Side-chain changes in a nanobody against a bacterial NodB homology protein

The target is a bacterial NodB homology domain-containing protein, possibly just one domain of it. Its site combines helical surface with neighbouring loops.

Target sequence: MPYAVDFPRVYLSFDDGPDREWTPRILDMLEEVGMRATFFMIGRQAQRAPELVRRIAADGHAVGNHTYSHRHPWSMGECAARAEVRDGANALSELLGQPPRLYRPPYGRQRTCMSEQARTQGERLVLWNLSAVDWGPWGTAGRIRRRLAHVRENDVVLMHDGRNRHNRPDELGRMLPGFLRALAHRGLCSCSLS

Starting nanobody: QVQLVESGGGLVQAGGSLRLSCAASGFTFPINYIHWYRQAPGKEREWVAAILVRLGITHYADSVKGRFTISRDNAKNTVYLQMNSLKPEDTAVYYCNVQVWARGSSSANYWGQGTQVTVSA

In silico complex, binder last:
Amino acid sequence: MPYAVDFPRVYLSFDDGPDREWTPRILDMLEEVGMRATFFMIGRQAQRAPELVRRIAADGHAVGNHTYSHRHPWSMGECAARAEVRDGANALSELLGQPPRLYRPPYGRQRTCMSEQARTQGERLVLWNLSAVDWGPWGTAGRIRRRLAHVRENDVVLMHDGRNRHNRPDELGRMLPGFLRALAHRGLCSCSLS
Amino acid sequence: QVQLVESGGGLVQAGGSLRLSCAASGFTFPINYIHWYRQAPGKEREWVAAILVRLGITHYADSVKGRFTISRDNAKNTVYLQMNSLKPEDTAVYYCNVQVWARGSSSANYWGQGTQVTVSA
Repeated sequence: MPYAVDFPRVYLSFDDGPDREWTPRILDMLEEVGMRATFFMIGRQAQRAPELVRRIAADGHAVGNHTYSHRHPWSMGECAARAEVRDGANALSELLGQPPRLYRPPYGRQRTCMSEQARTQGERLVLWNLSAVDWGPWGTAGRIRRRLAHVRENDVVLMHDGRNRHNRPDELGRMLPGFLRALAHRGLCSCSLS
Repeated sequence: QVQLVESGGGLVQAGGSLRLSCAASGFTFPINYIHWYRQAPGKEREWVAAILVRLGITHYADSVKGRFTISRDNAKNTVYLQMNSLKPEDTAVYYCNVQVWARGSSSANYWGQGTQVTVSA
């Protein structure tokens, strides 16, 4: 460990991106405080914003596979489910020139064939132990802030930079700068997962 | 060329003060944290203080808290370590360290050559 920084670590992560509006704003917020995170990207969304995928990697963040189209794991036949994991990884590999090393299933719902497909592709399955719940009617900035106030060393934090009808990246963005500054004041630093 | 130049070291009596400087140059990308470390003869290098340059957020080792103050001068791209109430156990070579997020997959660490601080009883 020739370069160990003594700061205790947390692992911020963002699902469902990239999003052309919110992903760049979140990247700027992270850079402001000198922190790194992990982005679990939907393959189809990555193909629609290749410059953001490349920026995420170039800025030193980790990239994870979040399937190709984010279908519910149990809404598909086994063949389609395996294909979602494969095609998600292939989309990211094509854009970055190397395969992703991390996998997170849609909704955190594990299905054996998908987990096995990820494993054979060299991807480690990553869940979380602290959620922002930055979606739905309760995904308001104040509630997100209160949920994340309990973050501790080694927590893996789930957030969403991807916009859809449920995710609230606008509410997340409202509280995220203050949250990141509070982490920095506490001497906590977010690192990417490996 | 990336350079870190420490200055301001010297000999001082116990209870005295010194101000160290770390001038950073040649960086083509943002600097996040600037750290001070120190190494006494025969001991491992130990962390002393850090500043998050953009926001001015500071952190200190317990052994120096209340006696040392890290600060920045954005115009000069320089970080200072004000050392008050110095003790003989503060005797060490003091090093400036910059940690930057490299393009791609890894971070990089840059070290200065150090400046000697000697505190006499």

The site includes target F7 near the N-terminus, the stretch from E31 to R36, and patches around A58 and A184. Numbering is sequential along each chain, not by an antibody scheme, and residues are the nanobody's unless assigned to the target. All structures and binding changes are computed rather than measured, with each outcome reflecting how a model rates the interface.

1. What does W101→I + A102→V + R103→I + G104→R do in CDR3? The candidate is predicted to bind worse than the starting design. W101 originally rests against target R36, while the other three make little or no contact. Losing the broad indole may matter, but the candidate cannot be placed reliably and no substitution is isolated.

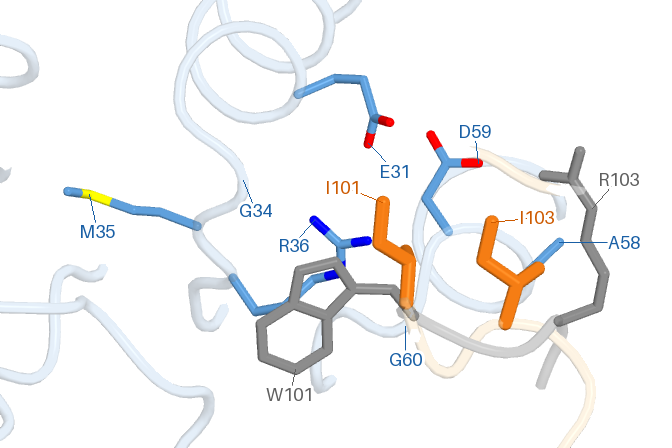
W101→I and R103→I laid onto the earlier pose near target E31, R36 and D59, with old side chains gray, new ones orange and target residues blue. Throughout, dashed lines are the polar contacts of just the one model drawn; a bond that most other predictions lack is treated as absent in the text.

2. How does I57→L fare in CDR2? Predicted binding is reduced. I57 lies against target A184 and H185, and with leucine the binding geometry becomes uncertain. The two are equally large and similarly hydrophobic, so isoleucine's branching near the backbone may be what fits.

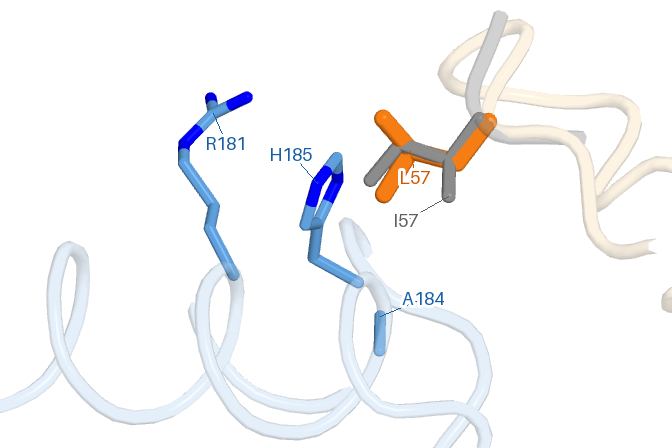
I57→L with target R181, A184 and H185.

3. What follows from Y33→Q in CDR1? The result is a predicted loss. Tyrosine meets the ring of target F7, whereas the glutamine candidate has no dependable placement. A flexible polar amide is probably a poor replacement for an aromatic face.

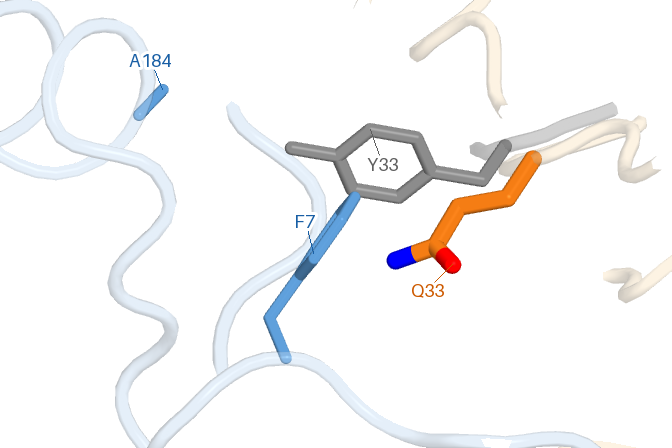
Y33→Q with target F7 and A184.

4. What happens with P30→K in CDR1? Predicted affinity increases, and this becomes the running best. Proline only grazes target E31, but lysine reaches it and forms a salt bridge, a plausible source of the gain. In CDR3, A102 also gains a backbone hydrogen bond to target R36, and R103 settles against target A58.

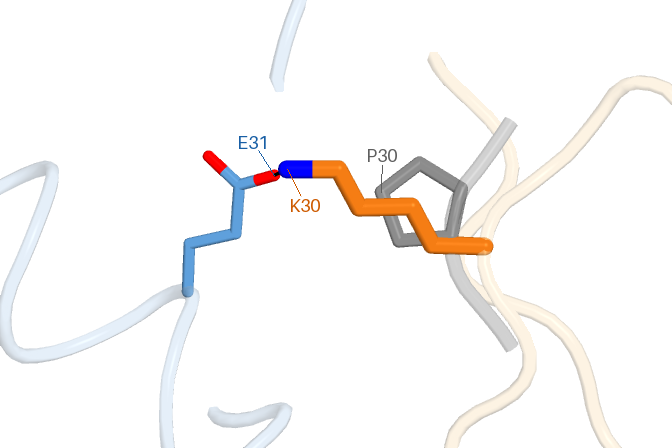
P30→K with target E31.

5. Does S105→M in CDR3 make a difference? Predicted binding is essentially unchanged, so the running best keeps serine. Its backbone hydrogen bond to target R36 gives way to a glancing contact, while L55 loses target E32 and H59 loses target H185. These contacts appear dispensable here.

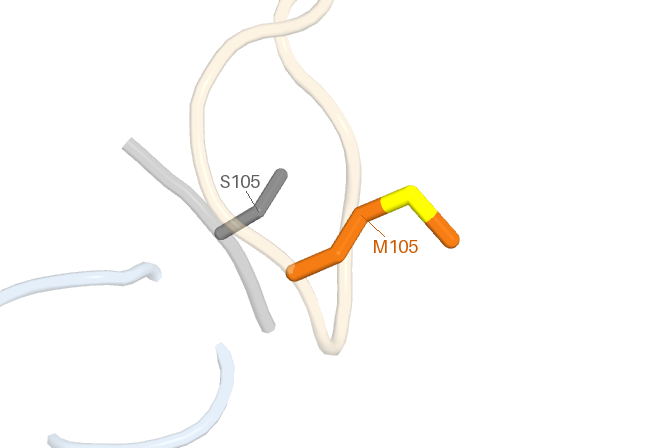
S105→M, with the old binder laid onto the new pose and no target residue close enough to draw.

6. How does Y33→M in CDR1 compare with the running best? It brings a large predicted loss. Tyrosine's contact with target F7 gives way to an unresolved binding arrangement. Methionine is hydrophobic but flexible and ringless, suggesting that hydrophobicity alone is insufficient.

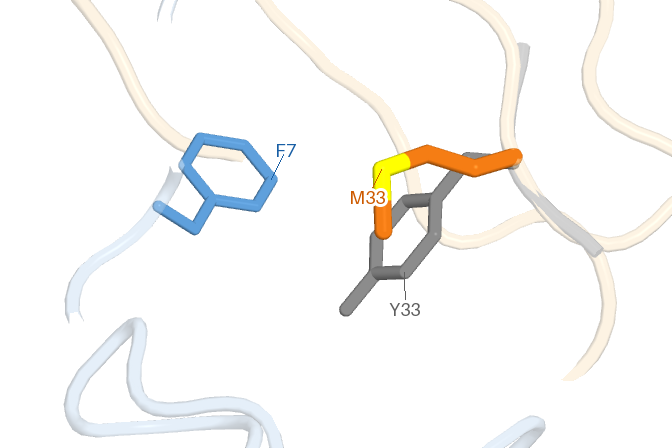
Y33→M with target F7.

7. What is the effect of A50→I in CDR2? The predicted effect is negative. Alanine sits at the edge of target F7, and the model cannot settle on a placement with isoleucine. The extra bulk may crowd a spot that Y33, W47 and H59 already surround.

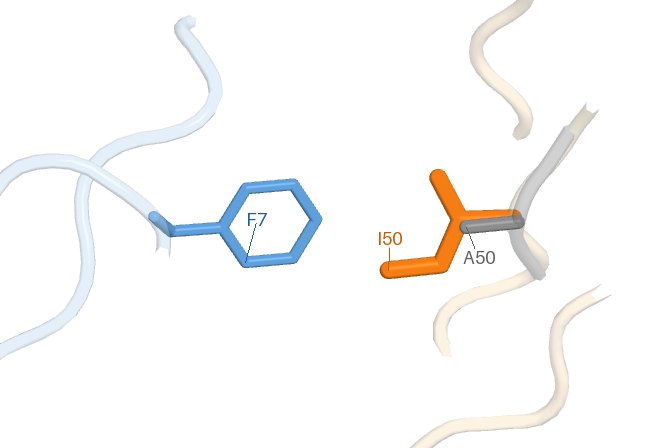
A50→I laid onto the earlier pose beside target F7.

8. What comes of S107→N + N109→H in CDR3? The pair is predicted to bind better and is carried forward. Asparagine at 107 skims target R36 as serine does, and histidine at 109 has no steady partner where asparagine brushes target A4. H35 also loses target F7, and L55 loses target E32. These contacts do not explain the gain.

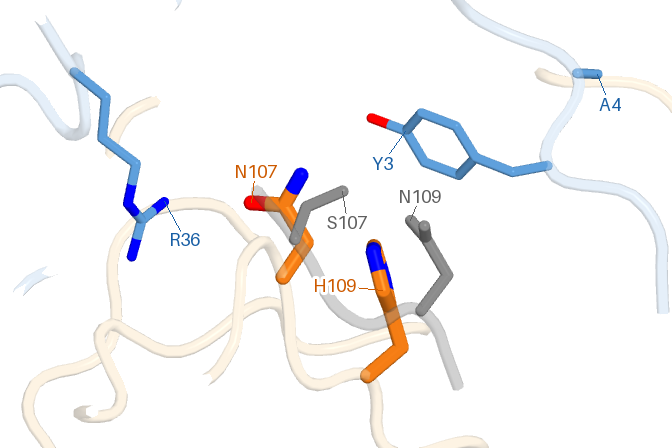
S107→N and N109→H with target Y3, A4 and R36.

9. How does K30→R + R54→I + L55→F + S106→W, spanning all three CDRs, turn out? Predicted affinity decreases sharply. In the running best, K30 pairs with target E31 and L55 leans on target R181, while R54 and S106 only brush target E32 and R36, respectively. The candidate has no trustworthy placement. Larger aromatic groups could disturb the fit, but the cause cannot be singled out.

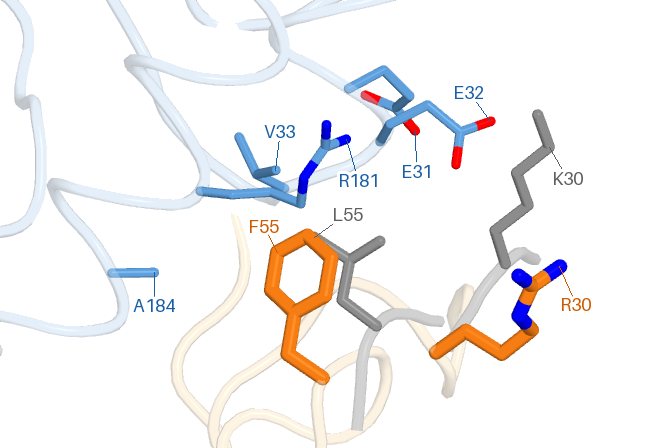
K30→R and L55→F with target E31, E32 and R181.

10. What about F29→R + R54→A + A102→P + S105→G, across the three CDRs? This is a predicted gain, and all four enter the running best. Alanine at 54 sits against target E32, which arginine only grazes. Proline at 102 turns a marginal contact into packing with target R36 and D59, while R29 and G105 have no steady partners. K30 trades its salt bridge for packing against target E31 and E32, N32 hydrogen-bonds to the target E31 backbone, and framework Y37 loses target Y3. A closer fit may explain the gain, though no substitution can claim it alone.

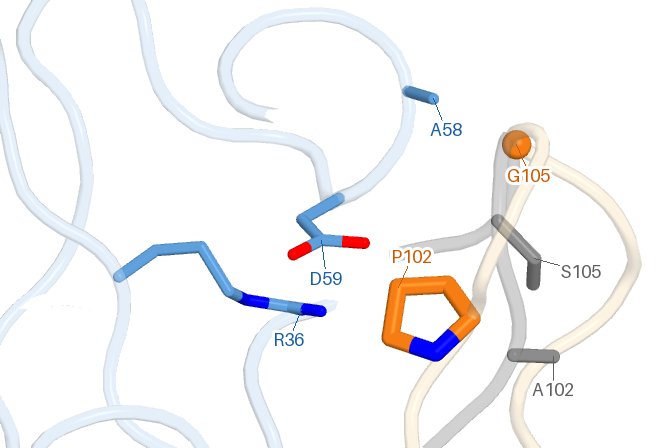
A102→P and S105→G with target R36, A58 and D59.

11. Where does Y33→T in CDR1 lead? Predicted binding is reduced. Threonine makes no steady contact, apparently too short to reach target F7 as tyrosine does. L52 now meets that ring, but K30 loses target E31 and E32, and N32 loses its hydrogen bond. The tyrosine may therefore help position the rest of CDR1.

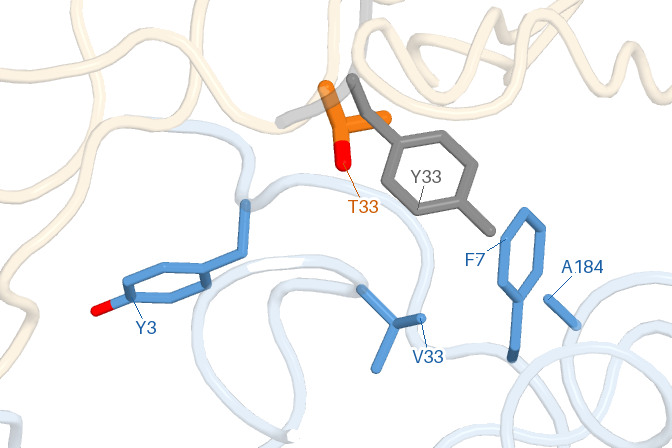
Y33→T with target Y3, F7, V33 and A184.

12. What does S106→P do in CDR3? Predicted binding is improved, and the proline is kept. Neither residue has a steady target contact. However, R103 takes over from G104 in making a backbone-to-backbone hydrogen bond with target A58, and also nestles against it. Proline restricts the backbone, so it may act indirectly by shaping the loop.

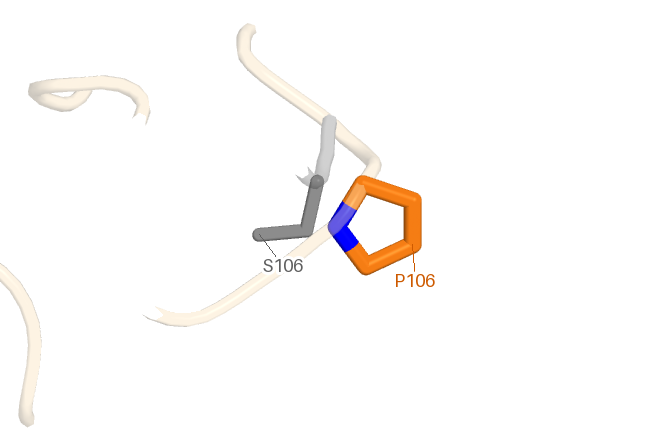
S106→P, with no target residue close enough to draw.

13. How does A54→R + V100→I + G105→P + H109→N fare in CDR2 and CDR3? The candidate is predicted to bind much worse. Arginine at 54 gives up alanine's close contact with target E32. Asparagine at 109 meets target Y3 in place of P2 and A4, which histidine contacts in the running best. Position 100 stays without a partner, and P105 merely skims target R36. K30 regains its salt bridge but loses target E32, and the hydrogen bonds from N32 to target E31 and W101 to target D59 disappear. The salt bridge evidently cannot offset the combined changes.

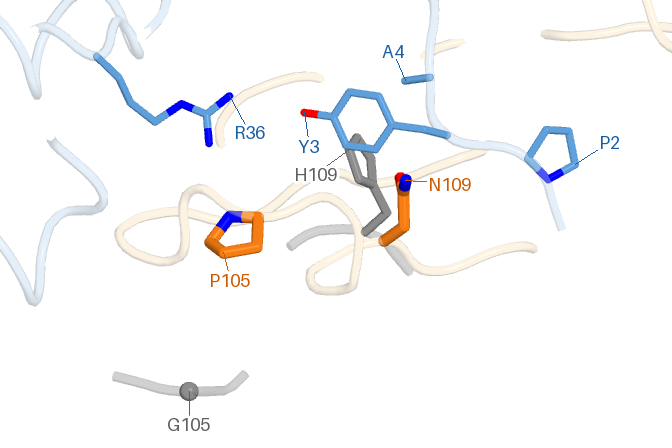
G105→P and H109→N with target P2, Y3, A4 and R36.

14. What happens with L55→D in CDR2? Predicted affinity falls steeply. Leucine rests on target R181, and the aspartate candidate cannot be positioned with confidence. Although aspartate is opposite in charge to arginine, leucine probably suits the hydrocarbon part of that side chain. Nearby target E32 could also repel an acid.

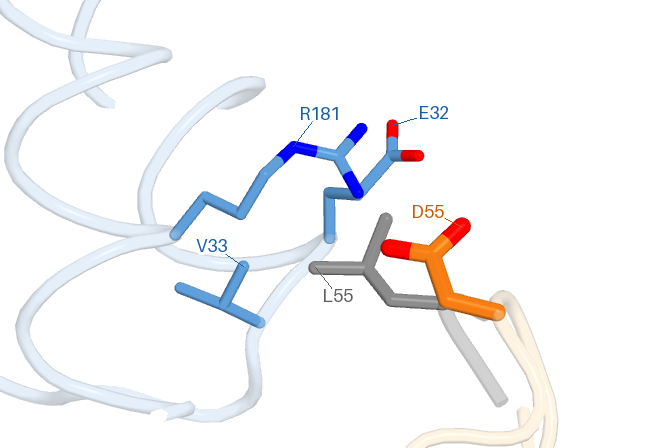
L55→D laid onto the earlier pose near target E32, V33 and R181.

15. What is the result of H35→S in CDR1? It is a predicted loss. In the running best, histidine lies against target V5, which serine scarcely reaches, and K30 also loses target E32. The smaller side chain probably leaves a gap beside the target's N-terminal loop.

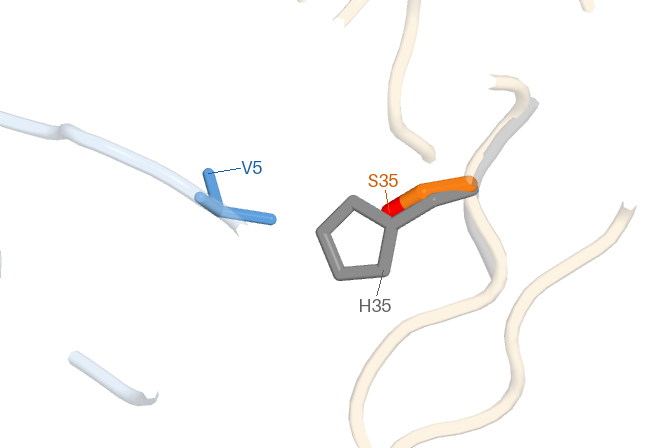
H35→S with target V5.

16. How does Y33→L + L52→Y, in CDR1 and CDR2, compare? The predicted effect is strongly negative. Y33 and L52 normally meet target F7 and V33, respectively, and exchanging their side chains leaves the placement uncertain. This fits the earlier predicted losses on removing the ring at 33, though tyrosine at 52 may also crowd its partner.

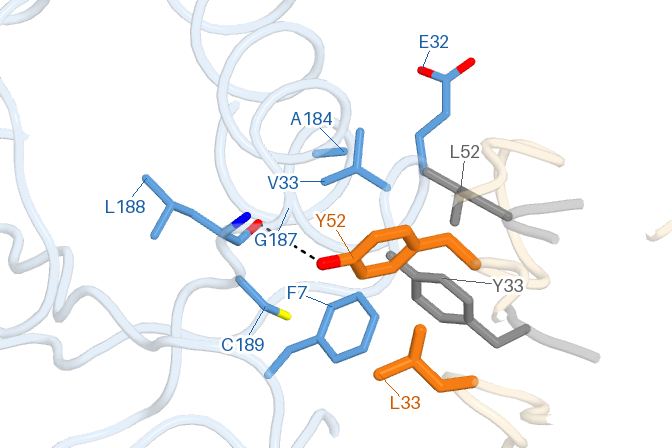
Y33→L and L52→Y with target F7, E32, V33 and A184.

17. What does P102→D + R103→Q do in CDR3? Predicted binding is greatly reduced. In the running best, P102 fits against target R36, D59 and G60. R103 forms salt bridges with target E31 and D59, despite the like charge of nearby target R55, and holds target A58 through its backbone. Afterwards, D102 only brushes target R36 and A58, and Q103 only target A58. H35, W47 and W101 also lose target V5, F7 and M35, respectively. Removing a positive charge and adding a negative one beside target acids is a likely cause, though the substitutions are not tested separately.

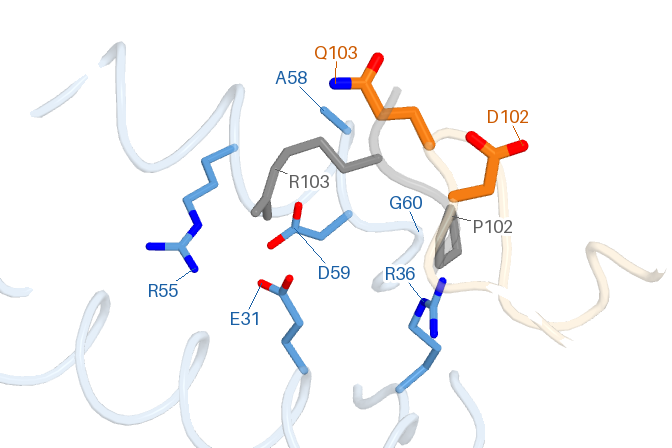
P102→D and R103→Q with target E31, R36, R55, A58 and D59.

The best design overall is candidate 12, which carries F29→R + P30→K + R54→A + A102→P + S105→G + S106→P + S107→N + N109→H. It is predicted to bind far better than the start, with a confidently modelled interface.

Final nanobody: QVQLVESGGGLVQAGGSLRLSCAASGFTRKINYIHWYRQAPGKEREWVAAILVALGITHYADSVKGRFTISRDNAKNTVYLQMNSLKPEDTAVYYCNVQVWPRGGPNAHYWGQGTQVTVSA

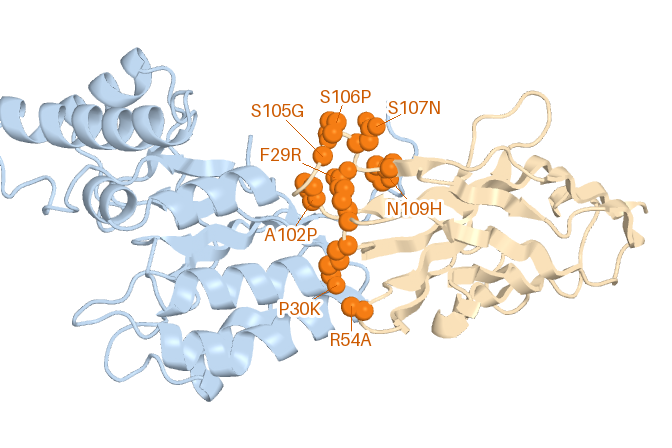
The final complex, with the target pale blue, the nanobody pale orange and side chains that differ from the start as orange spheres.

For this target, the predictions favor an aromatic Y33 against target F7, with W47 and H59 alongside and a small residue at 50. H35 and framework Y37 hold the target's N-terminal loop. In CDR2, they favor hydrophobic side chains of the right shape: L52 on target V33, L55 on target R181, and I57 on target A184 and H185.

Around the acidic target residues E31, E32 and D59, the favored design places positive K30 and R103. W101 spreads across target G34 to R36 and hydrogen-bonds to target D59, and proline at 106 may support this loop. A54, P102 and H109 make close contacts, though they arrive only in groups of substitutions.

The predictions disfavor replacing the ring at 33 with a non-aromatic side chain, shrinking 35, enlarging 50, putting an acid at 55, changing the branching at 57, or making the 102–103 pair more negative.